Interviewer: Our starting design is an antibody Fv directed at a DUF4314 domain-containing protein from a Deltaproteobacteria bacterium.

The target is: MIDVSLKGVRCRAAQEIPDIDGTIGAATEGTIAYELEGEGGQLVNVCWDDGTRSLVSSEEIVITDAVTWQ

The starting design is: VH: QVQLVESGGGLVKPGGSLRLSCAASGFTFSDYNMTWIRQAPGQGLEWVSYIIGRNGKTYYADSVKGRFTISRDNAKNSLFLQMNSLRVEDTAVYYCARADVDGSLEVWGQGTTVTVSS VL: DIQMTQSPSSLSASVGDRVTITCRASQSYILELNWYQQKPGKAPKLLIYAISQLASGVPSRFSGSGSGTDFTLTISSLQPEDFATYYCQQQESTARYTFGQGTRLEIK

The predicted pose of the binder on its target:
Amino acid sequence: MIDVSLKGVRCRAAQEIPDIDGTIGAATEGTIAYELEGEGGQLVNVCWDDGTRSLVSSEEIVITDAVTWQ
Amino acid sequence: QVQLVESGGGLVKPGGSLRLSCAASGFTFSDYNMTWIRQAPGQGLEWVSYIIGRNGKTYYADSVKGRFTISRDNAKNSLFLQMNSLRVEDTAVYYCARADVDGSLEVWGQGTTVTVSS
Amino acid sequence: DIQMTQSPSSLSASVGDRVTITCRASQSYILELNWYQQKPGKAPKLLIYAISQLASGVPSRFSGSGSGTDFTLTISSLQPEDFATYYCQQQESTARYTFGQGTRLEIK
């Protein structure tokens, strides 16, 4: 299930995140593209500020924007 | 109205240079990543280059790396593609497009035609 | 680099038909998959983003699905204005964009 309700919301890596193209450093900033809700929990598609992208667990990031109504 | 308008296409000989421009209007240009996509006659879409709005970092397709330079001027709402050492296979319609955070391209220009021919 | 292969390369169909176009990635790591429609002499038009999300103003007869390496665009009941070329596209984790080779949909 893809959920786009958080599209455009700012976030930050809460920890070092292993990724296919190397490691995403803690505190790296990005923007949420969408969420995947599955049997094993939520995954989040993040577009990092350098333009690279990762599919990470929701526990690996912290939302930094105020929640806004759409 | 959200709009992208390309210009600067034309006829050029192999080994020549050309500079494409893309004028943006109707949105906060600096907030968006931008890309150039090309389409050779009768062929599919091919990605050329990408530039980040926040920090200006650039990415290139292997076929153009070292020859093409993408740049932007956020104060003038303008995107550019400097094309050097042009080859016949660079002949195409060149589109600029605005990237969304999900990588989708909802806003496209009309395209500008580059013809590289002896 | 990820390659996107569309199937079929072309097809003929009648108004009212259900049409399915597939897009296969060479690797299982796909974060973004979008679909575009293009008519001759025009820029592409976004139909589907984020695998299954309908772009603004796109009729509900269009739908997208898939996961892993296999993705589909479906038109539930083909209309005269749907005869066009269709492209899948993704942005890799390295910011590179890759398009499928296209599927030309023609009137039968």
């Amino acid at each position: 299930m893809i959920d786009v309700s958080l599209k455009g919301v700012r976030c930050r890596a809460a920890q070092e995140i292993p990724d296919i193209d190397g490691t995403i450093g803690a505190a790296t900033e990005g923007t949420i593209a969408y969420e995947l809700e599955g049997e094993g929990g939520q995954l989040v598609n993040v577009c990092w500020d350098d333009g690279t992208r990762s599919l990470v667990s929701s526990e690996e990031i912290v939302i930094t924007d105020a929640v806004t109504w759409q | 109205q959200v709009q992208l308008v390309e210009s600067g296409g034309g006829l050029v000989k192999p080994g020549g240079s050309l500079r494409l421009s893309c004028a943006a209007s109707g949105f906060t240009f600096s907030d968006y990543n931008m890309t150039w996509i090309r389409q050779a006659p009768g062929q599919g879409l091919e990605w050329v280059s990408y530039i980040i709005g926040r920090n200006g970092k650039t990415y290139y397709a292997d076929s153009v790396k070292g020859r093409f330079t993408i740049s932007r001027d956020n104060a003038k709402n303008s995107l550019f593609l400097q094309m050097n050492s042009l080859r016949v296979e660079d002949t195409a319609v060149y589109y600029c497009a605005r990237a969304d955070v999900d990588g989708s391209l909802e806003v496209w220009g009309q395209g500008t035609t580059v013809t590289v021919s002896s | 680099d990820i390659q996107m292969t569309q199937s079929p390369s072309s097809l003929s169909a009648s108004v009212g038909d259900r049409v399915t176009i597939t897009c296969r990635a060479s690797q299982s790591y796909i974060l973004e998959l979008n679909w575009y429609q293009q008519k001759p002499g025009k820029a592409p038009k976004l139909l589907i983003y984020a695998i299954s999300q309908l772009a603004s103003g796109v009729p509900s007869r269009f739908s997208g699905s898939g996961s892993g390496t296999d993705f589909t665009l479906t038109i539930s009941s083909l209309q005269p204005e749907d005869f066009a070329t269709y492209y899948c596209q993704q942005q890799e984790s390295t910011a590179r964009y890759t398009f499928g080779q296209g599927t030309r949909l023609e009137i039968k």

How does it sit?

Designer: Every structure and outcome here is predicted, and none comes from measurement. Binder residues carry HC or LC, for heavy or light chain, and unprefixed residues are the target's. Numbering is sequential along each chain.

CDR-H2 covers the target's acidic D49 and D50. In CDR-H3, HC V101 rests against K7, T31 and A33, while HC D100 and HC D102 both form salt bridges with K7. The light chain gathers around R53, which pairs with LC E32, and extends to I2, V4, I20 and D21.

Interviewer: Does the mutant with LC I51V and LC A95D gain or lose affinity?

Designer: It is predicted to lose affinity, so we keep the starting design. In CDR-L2, the shorter valine gives up isoleucine's contact with I2. In CDR-L3, the aspartate settles against G51, which alanine only grazes. LC E32 also loses its salt bridge to R53 and hydrogen bond to N45. Those losses may explain the result, but neither mutation can be singled out.

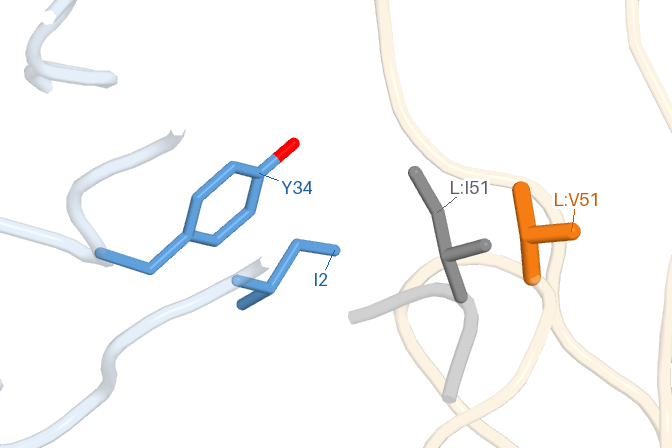
LC I51V near target I2 and Y34, with the old side chain gray, the new one orange and target residues blue. These views use one predicted model apiece and draw its polar contacts as dashes; only those that persist from model to model count as bonds in the text.

Interviewer: Does LC Y29F favour or disfavour binding?

Designer: Neither, by prediction, and it is not kept. This CDR-L1 tyrosine lies against I20. Without the hydroxyl, the ring has no lasting contact, which suggests that this packing contributes little.

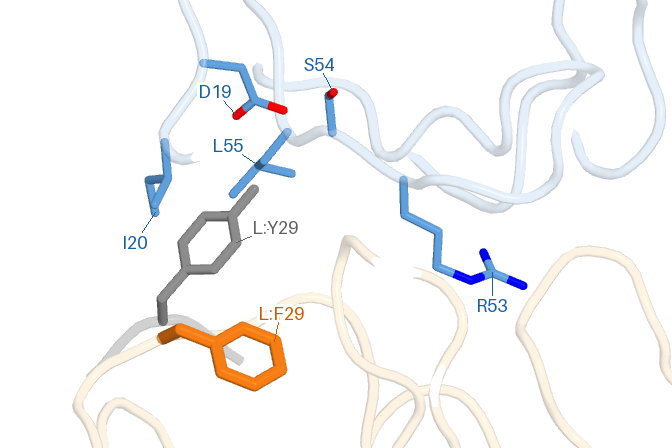
LC Y29F with target D19, I20 and R53 to L55.

Interviewer: In the model, does HC R54K tighten or loosen the complex?

Designer: The modelled complex is about as tight, so arginine stays. Lysine keeps this CDR-H2 position against D49 and near the similarly positive R10, but drops the salt bridge to D49. That bridge appears dispensable.

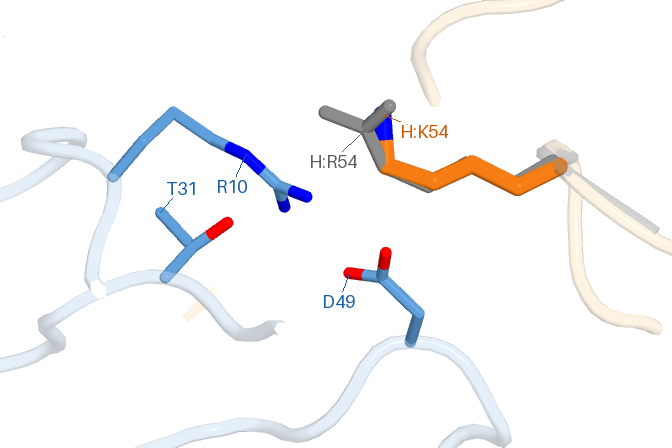
HC R54K with target R10, T31 and D49.

Interviewer: Suppose HC I52T and HC N55E are introduced together. What happens to binding?

Designer: It is predicted to improve greatly, and this mutant becomes the current lead. In CDR-H2, threonine keeps isoleucine's contact with D50 but releases G51. Glutamate lies against D49 and D50, which asparagine hardly reaches. HC K57 now meets D50, and HC R54 meets R10 while losing its salt bridge to D49.

An acid beside D49 should be repelled, so charge pairing is no obvious explanation. A closer fit of the whole loop may outweigh that cost, and the credit belongs to the pair.

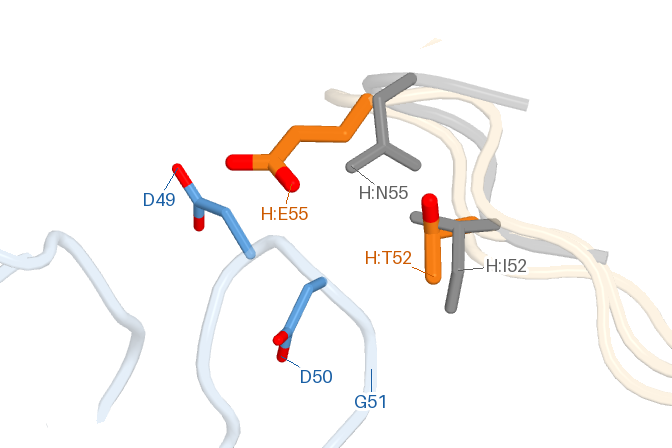
HC I52T and HC N55E with target D49, D50 and G51.

Interviewer: Tell me whether HC Y59D with HC D102S gains or loses affinity.

Designer: It loses predicted affinity, and the current lead stands. The CDR-H2 tyrosine hydrogen-bonds to the backbone of D50, whereas the short aspartate finds no stable partner. In CDR-H3, serine gives up the salt bridge to K7 and only brushes A33 and R53. Either loss could matter, and a new contact between LC A95 and G51 apparently does not compensate.

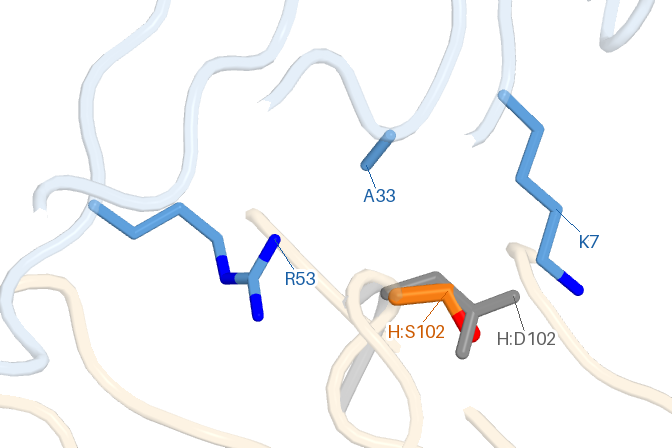
HC D102S with target K7, A33 and R53.

Interviewer: Comment on whether LC L31I with LC S52Q favours or disfavours binding.

Designer: The pair is computed to do neither and is set aside. The CDR-L1 leucine touches R53, S54 and L55, and its backbone hydrogen-bonds to Y34 and N45. Isoleucine instead packs against Y34, L36 and L55, while the backbone of LC E32 picks up a bond to Y34, perhaps an even trade. In CDR-L2, glutamine loses only serine's faint touch on I2.

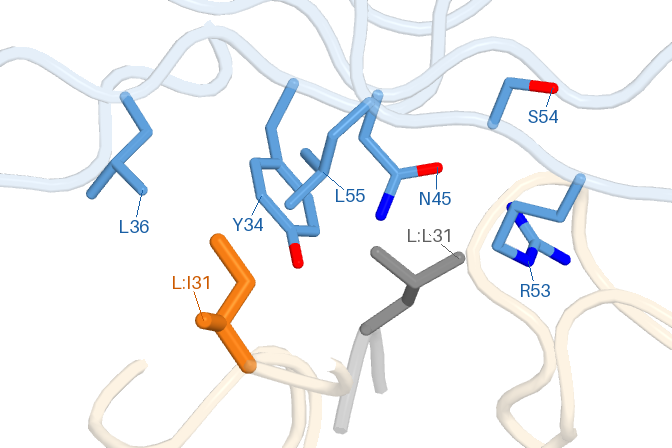
LC L31I with target Y34, L36, N45 and R53 to L55.

Interviewer: Do HC V101E and LC I51V tighten or loosen the modelled complex?

Designer: They loosen it greatly in the model, so neither is kept. HC V101 sits among K7, T31, I32 and A33, and LC I51 touches I2. The mutant cannot be placed reliably, so its contacts are unknown. Burying a charge where valine fits is a plausible cost, though the light-chain mutation may contribute.

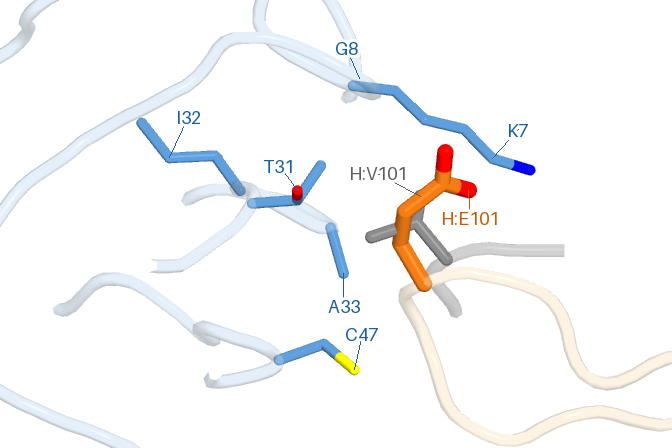
HC V101E with target K7, T31, I32, A33 and C47.

Interviewer: Suppose LC S93H goes in. What happens?

Designer: Little change in binding is expected, and serine stays. Both residues at this CDR-L3 position hydrogen-bond to D21 and pair backbone to backbone with R53. The histidine ring adds packing against I20 and D21, with no evident benefit.

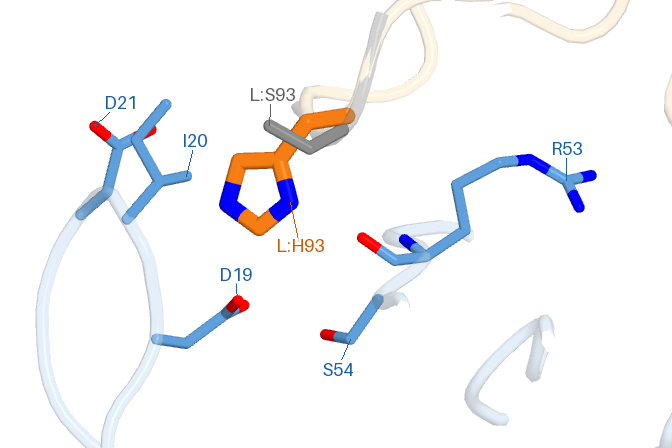
LC S93H with target I20, D21 and R53.

Interviewer: Does the mutant with HC Y59L and HC V101R gain or lose affinity?

Designer: It is predicted to lose a great deal and is dropped. No dependable binding arrangement emerges, so I can only infer why. Leucine lacks the hydroxyl that tyrosine can offer the D50 backbone, and arginine is long and charged for the site that valine fills beside T31 and A33. Either or both could be responsible.

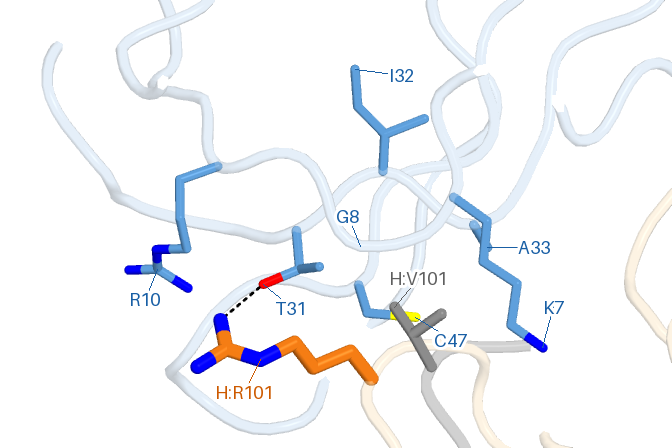
HC V101R with target K7, R10, T31, I32 and A33.

Interviewer: Is LC Q53W favourable or unfavourable for binding?

Designer: Neither, in the prediction, so the current lead is unchanged. Tryptophan keeps this CDR-L2 position on V4 and adds a hydrogen bond to the I2 backbone. LC Q91 gains packing against R53 as LC E32 loses it, and LC A50 leaves Y34. The gains and losses may cancel.

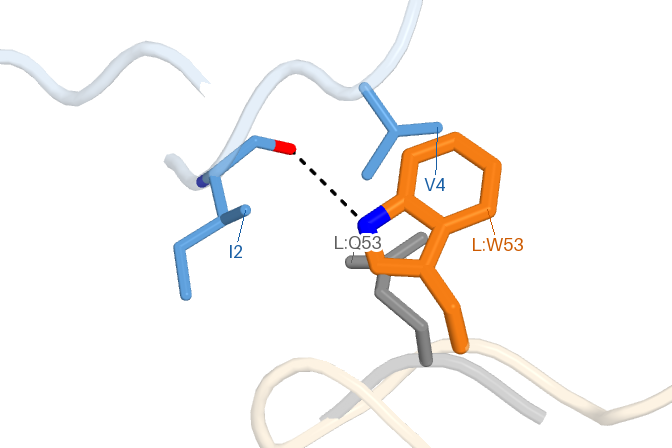
LC Q53W with target I2 and V4.

Interviewer: In the model, does HC D100S tighten or loosen the complex?

Designer: It tightens the modelled complex and joins the current lead. Serine replaces aspartate's salt bridge to K7 with a hydrogen bond, and HC E106 forms a new salt bridge to that lysine. HC V101 also reaches C47, and HC Y50 meets G51, although the light chain sheds some contacts with R53 and L55. Perhaps CDR-H3 has more acid than K7 can use, and a small neutral partner eases repulsion within the loop.

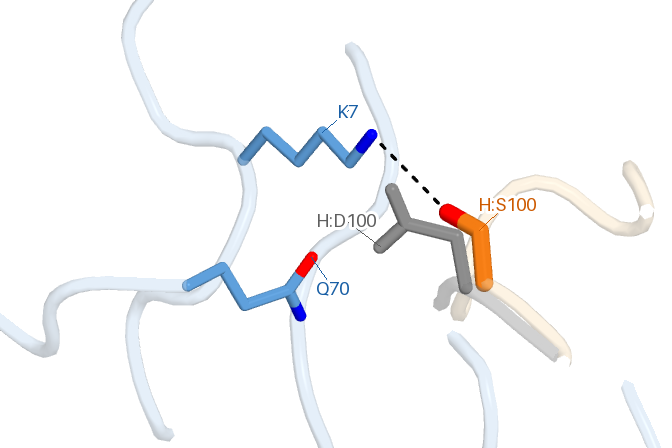
HC D100S with target K7 and Q70.

Interviewer: What happens to binding if HC Y50V and HC E55V are introduced?

Designer: It is expected to weaken sharply, so both are left out. HC V50 loses the tyrosine's contact with G51, and HC V55 keeps D50 but loses D49. HC R54 also comes away from R10 and D49. HC N33 and HC T52 gain hydrogen bonds to the target backbone, yet the short valines seem to leave CDR-H2 less well seated.

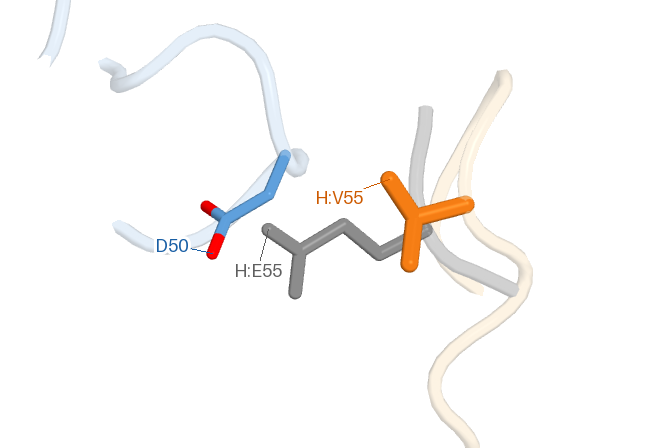
HC E55V with target D50, the old binder overlaid on the new pose.

Interviewer: Is affinity gained or lost with LC L31F and LC Q91K?

Designer: The prediction is a large loss, and the current lead stands. LC L31 and the CDR-L3 residue LC Q91 both touch R53, and the leucine's backbone bonds to Y34 and N45. The mutant's placement is too uncertain to assign contacts. Lysine could repel R53, or phenylalanine could crowd the site, but their effects are not separated.

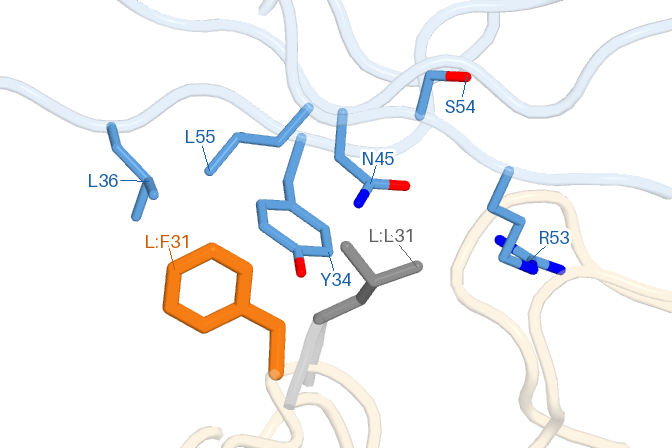
LC L31F with target Y34, L36, N45 and R53 to L55.

Interviewer: Does LC L31Y favour or disfavour binding?

Designer: It is predicted to do neither, and leucine stays. Tyrosine retains the backbone bond to Y34, loses the one to N45 and shifts its packing from R53 to L55. A ring can evidently fit here, which casts suspicion on the lysine in the previous mutant without proving the case.

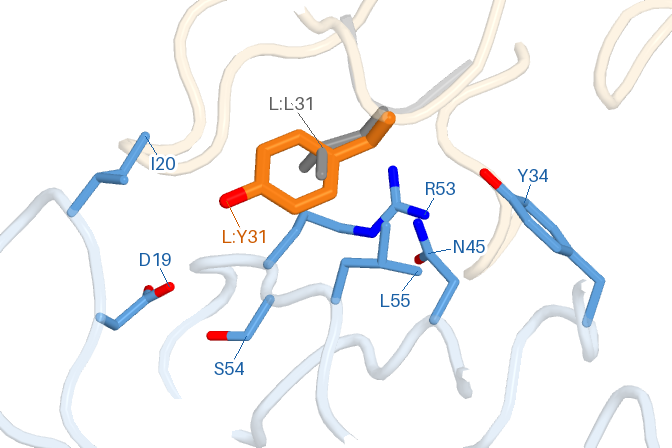
LC L31Y with target Y34, N45, R53 and L55.

Interviewer: Does HC D102V make the modelled complex tighter or looser?

Designer: Much looser in the model, so aspartate stays. It forms a salt bridge with K7 and rests against Y34, whereas the valine mutant has no trustworthy position on the target. Losing the charge probably matters. The earlier mutant containing HC D102S suffers less, though in a different background, so valine's branched, nonpolar shape may add to the cost.

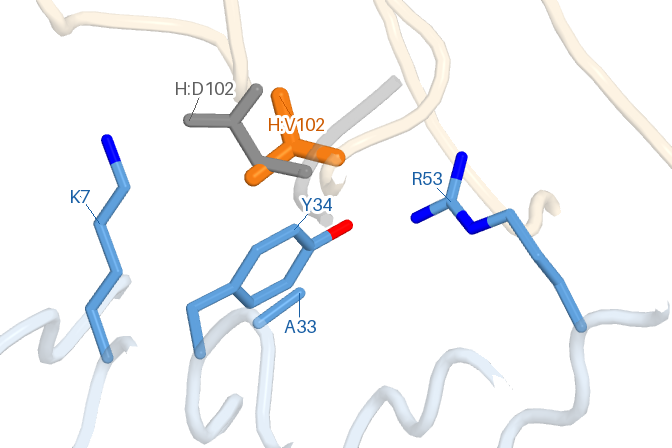
HC D102V with target K7, A33, Y34 and R53.

Interviewer: Suppose HC D31E and LC E32D are introduced. How does binding respond?

Designer: It is predicted to improve, and both enter the current lead. In CDR-H1, glutamate just reaches W69, where aspartate has no regular contact. In CDR-L1, the shorter acid keeps the R53 salt bridge and Y34 packing and adds a hydrogen bond to Y34. LC I30 now meets R53 and S54, and LC L31 regains L55, although LC L31 and HC V101 lose their backbone hydrogen bonds. A snugger CDR-L1 is a plausible reason, but neither mutation is tested alone.

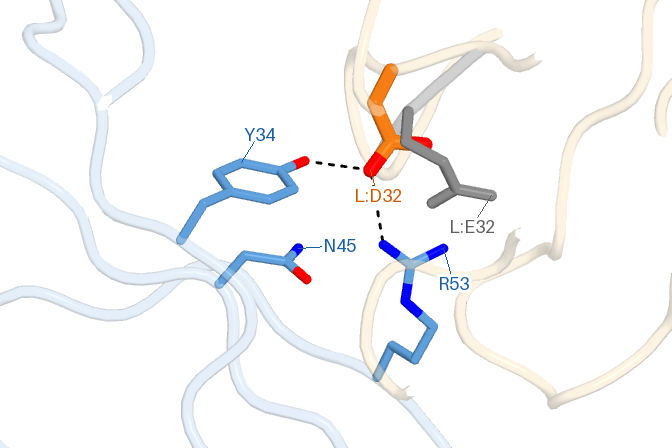
LC E32D with target Y34, N45 and R53.

Interviewer: Which design is best overall?

Designer: The one carrying HC D31E, HC I52T, HC N55E, HC D100S and LC E32D. It is predicted to bind far better than the start, with a confidently modelled interface.

Its sequence is: VH: QVQLVESGGGLVKPGGSLRLSCAASGFTFSEYNMTWIRQAPGQGLEWVSYITGREGKTYYADSVKGRFTISRDNAKNSLFLQMNSLRVEDTAVYYCARASVDGSLEVWGQGTTVTVSS VL: DIQMTQSPSSLSASVGDRVTITCRASQSYILDLNWYQQKPGKAPKLLIYAISQLASGVPSRFSGSGSGTDFTLTISSLQPEDFATYYCQQQESTARYTFGQGTRLEIK

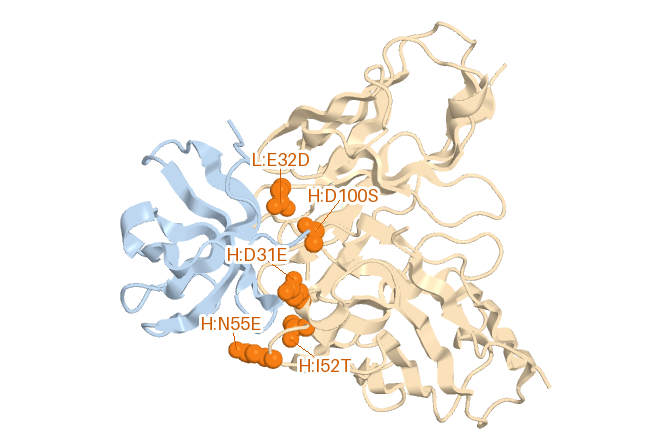
The whole final complex, with the target pale blue, the binder pale orange and side chains that differ from the start as orange spheres.

Interviewer: What does this target want from a binder?

Designer: Around K7, the predictions favour acids at HC 102 and HC 106, a small neutral hydrogen-bonding residue at HC 100 and a compact hydrophobe at HC 101. Along D49 to G51, they favour threonine at HC 52 together with glutamate at HC 55, flanked by tyrosines at HC 50 and HC 59. At Y34 and R53, they favour a short acid at LC 32, seen only alongside HC E31, with neutral glutamine retained at LC 91.

They argue against valine at HC 102. From paired mutations, and so less firmly, they also discourage charge at HC 101, lysine at LC 91, valines at HC 50 and HC 55, and LC I51V with LC A95D. LC 29, LC 31, LC 53, LC 93 and HC 54 tolerate some change, but none of the mutations there improves predicted binding, even where they add contacts.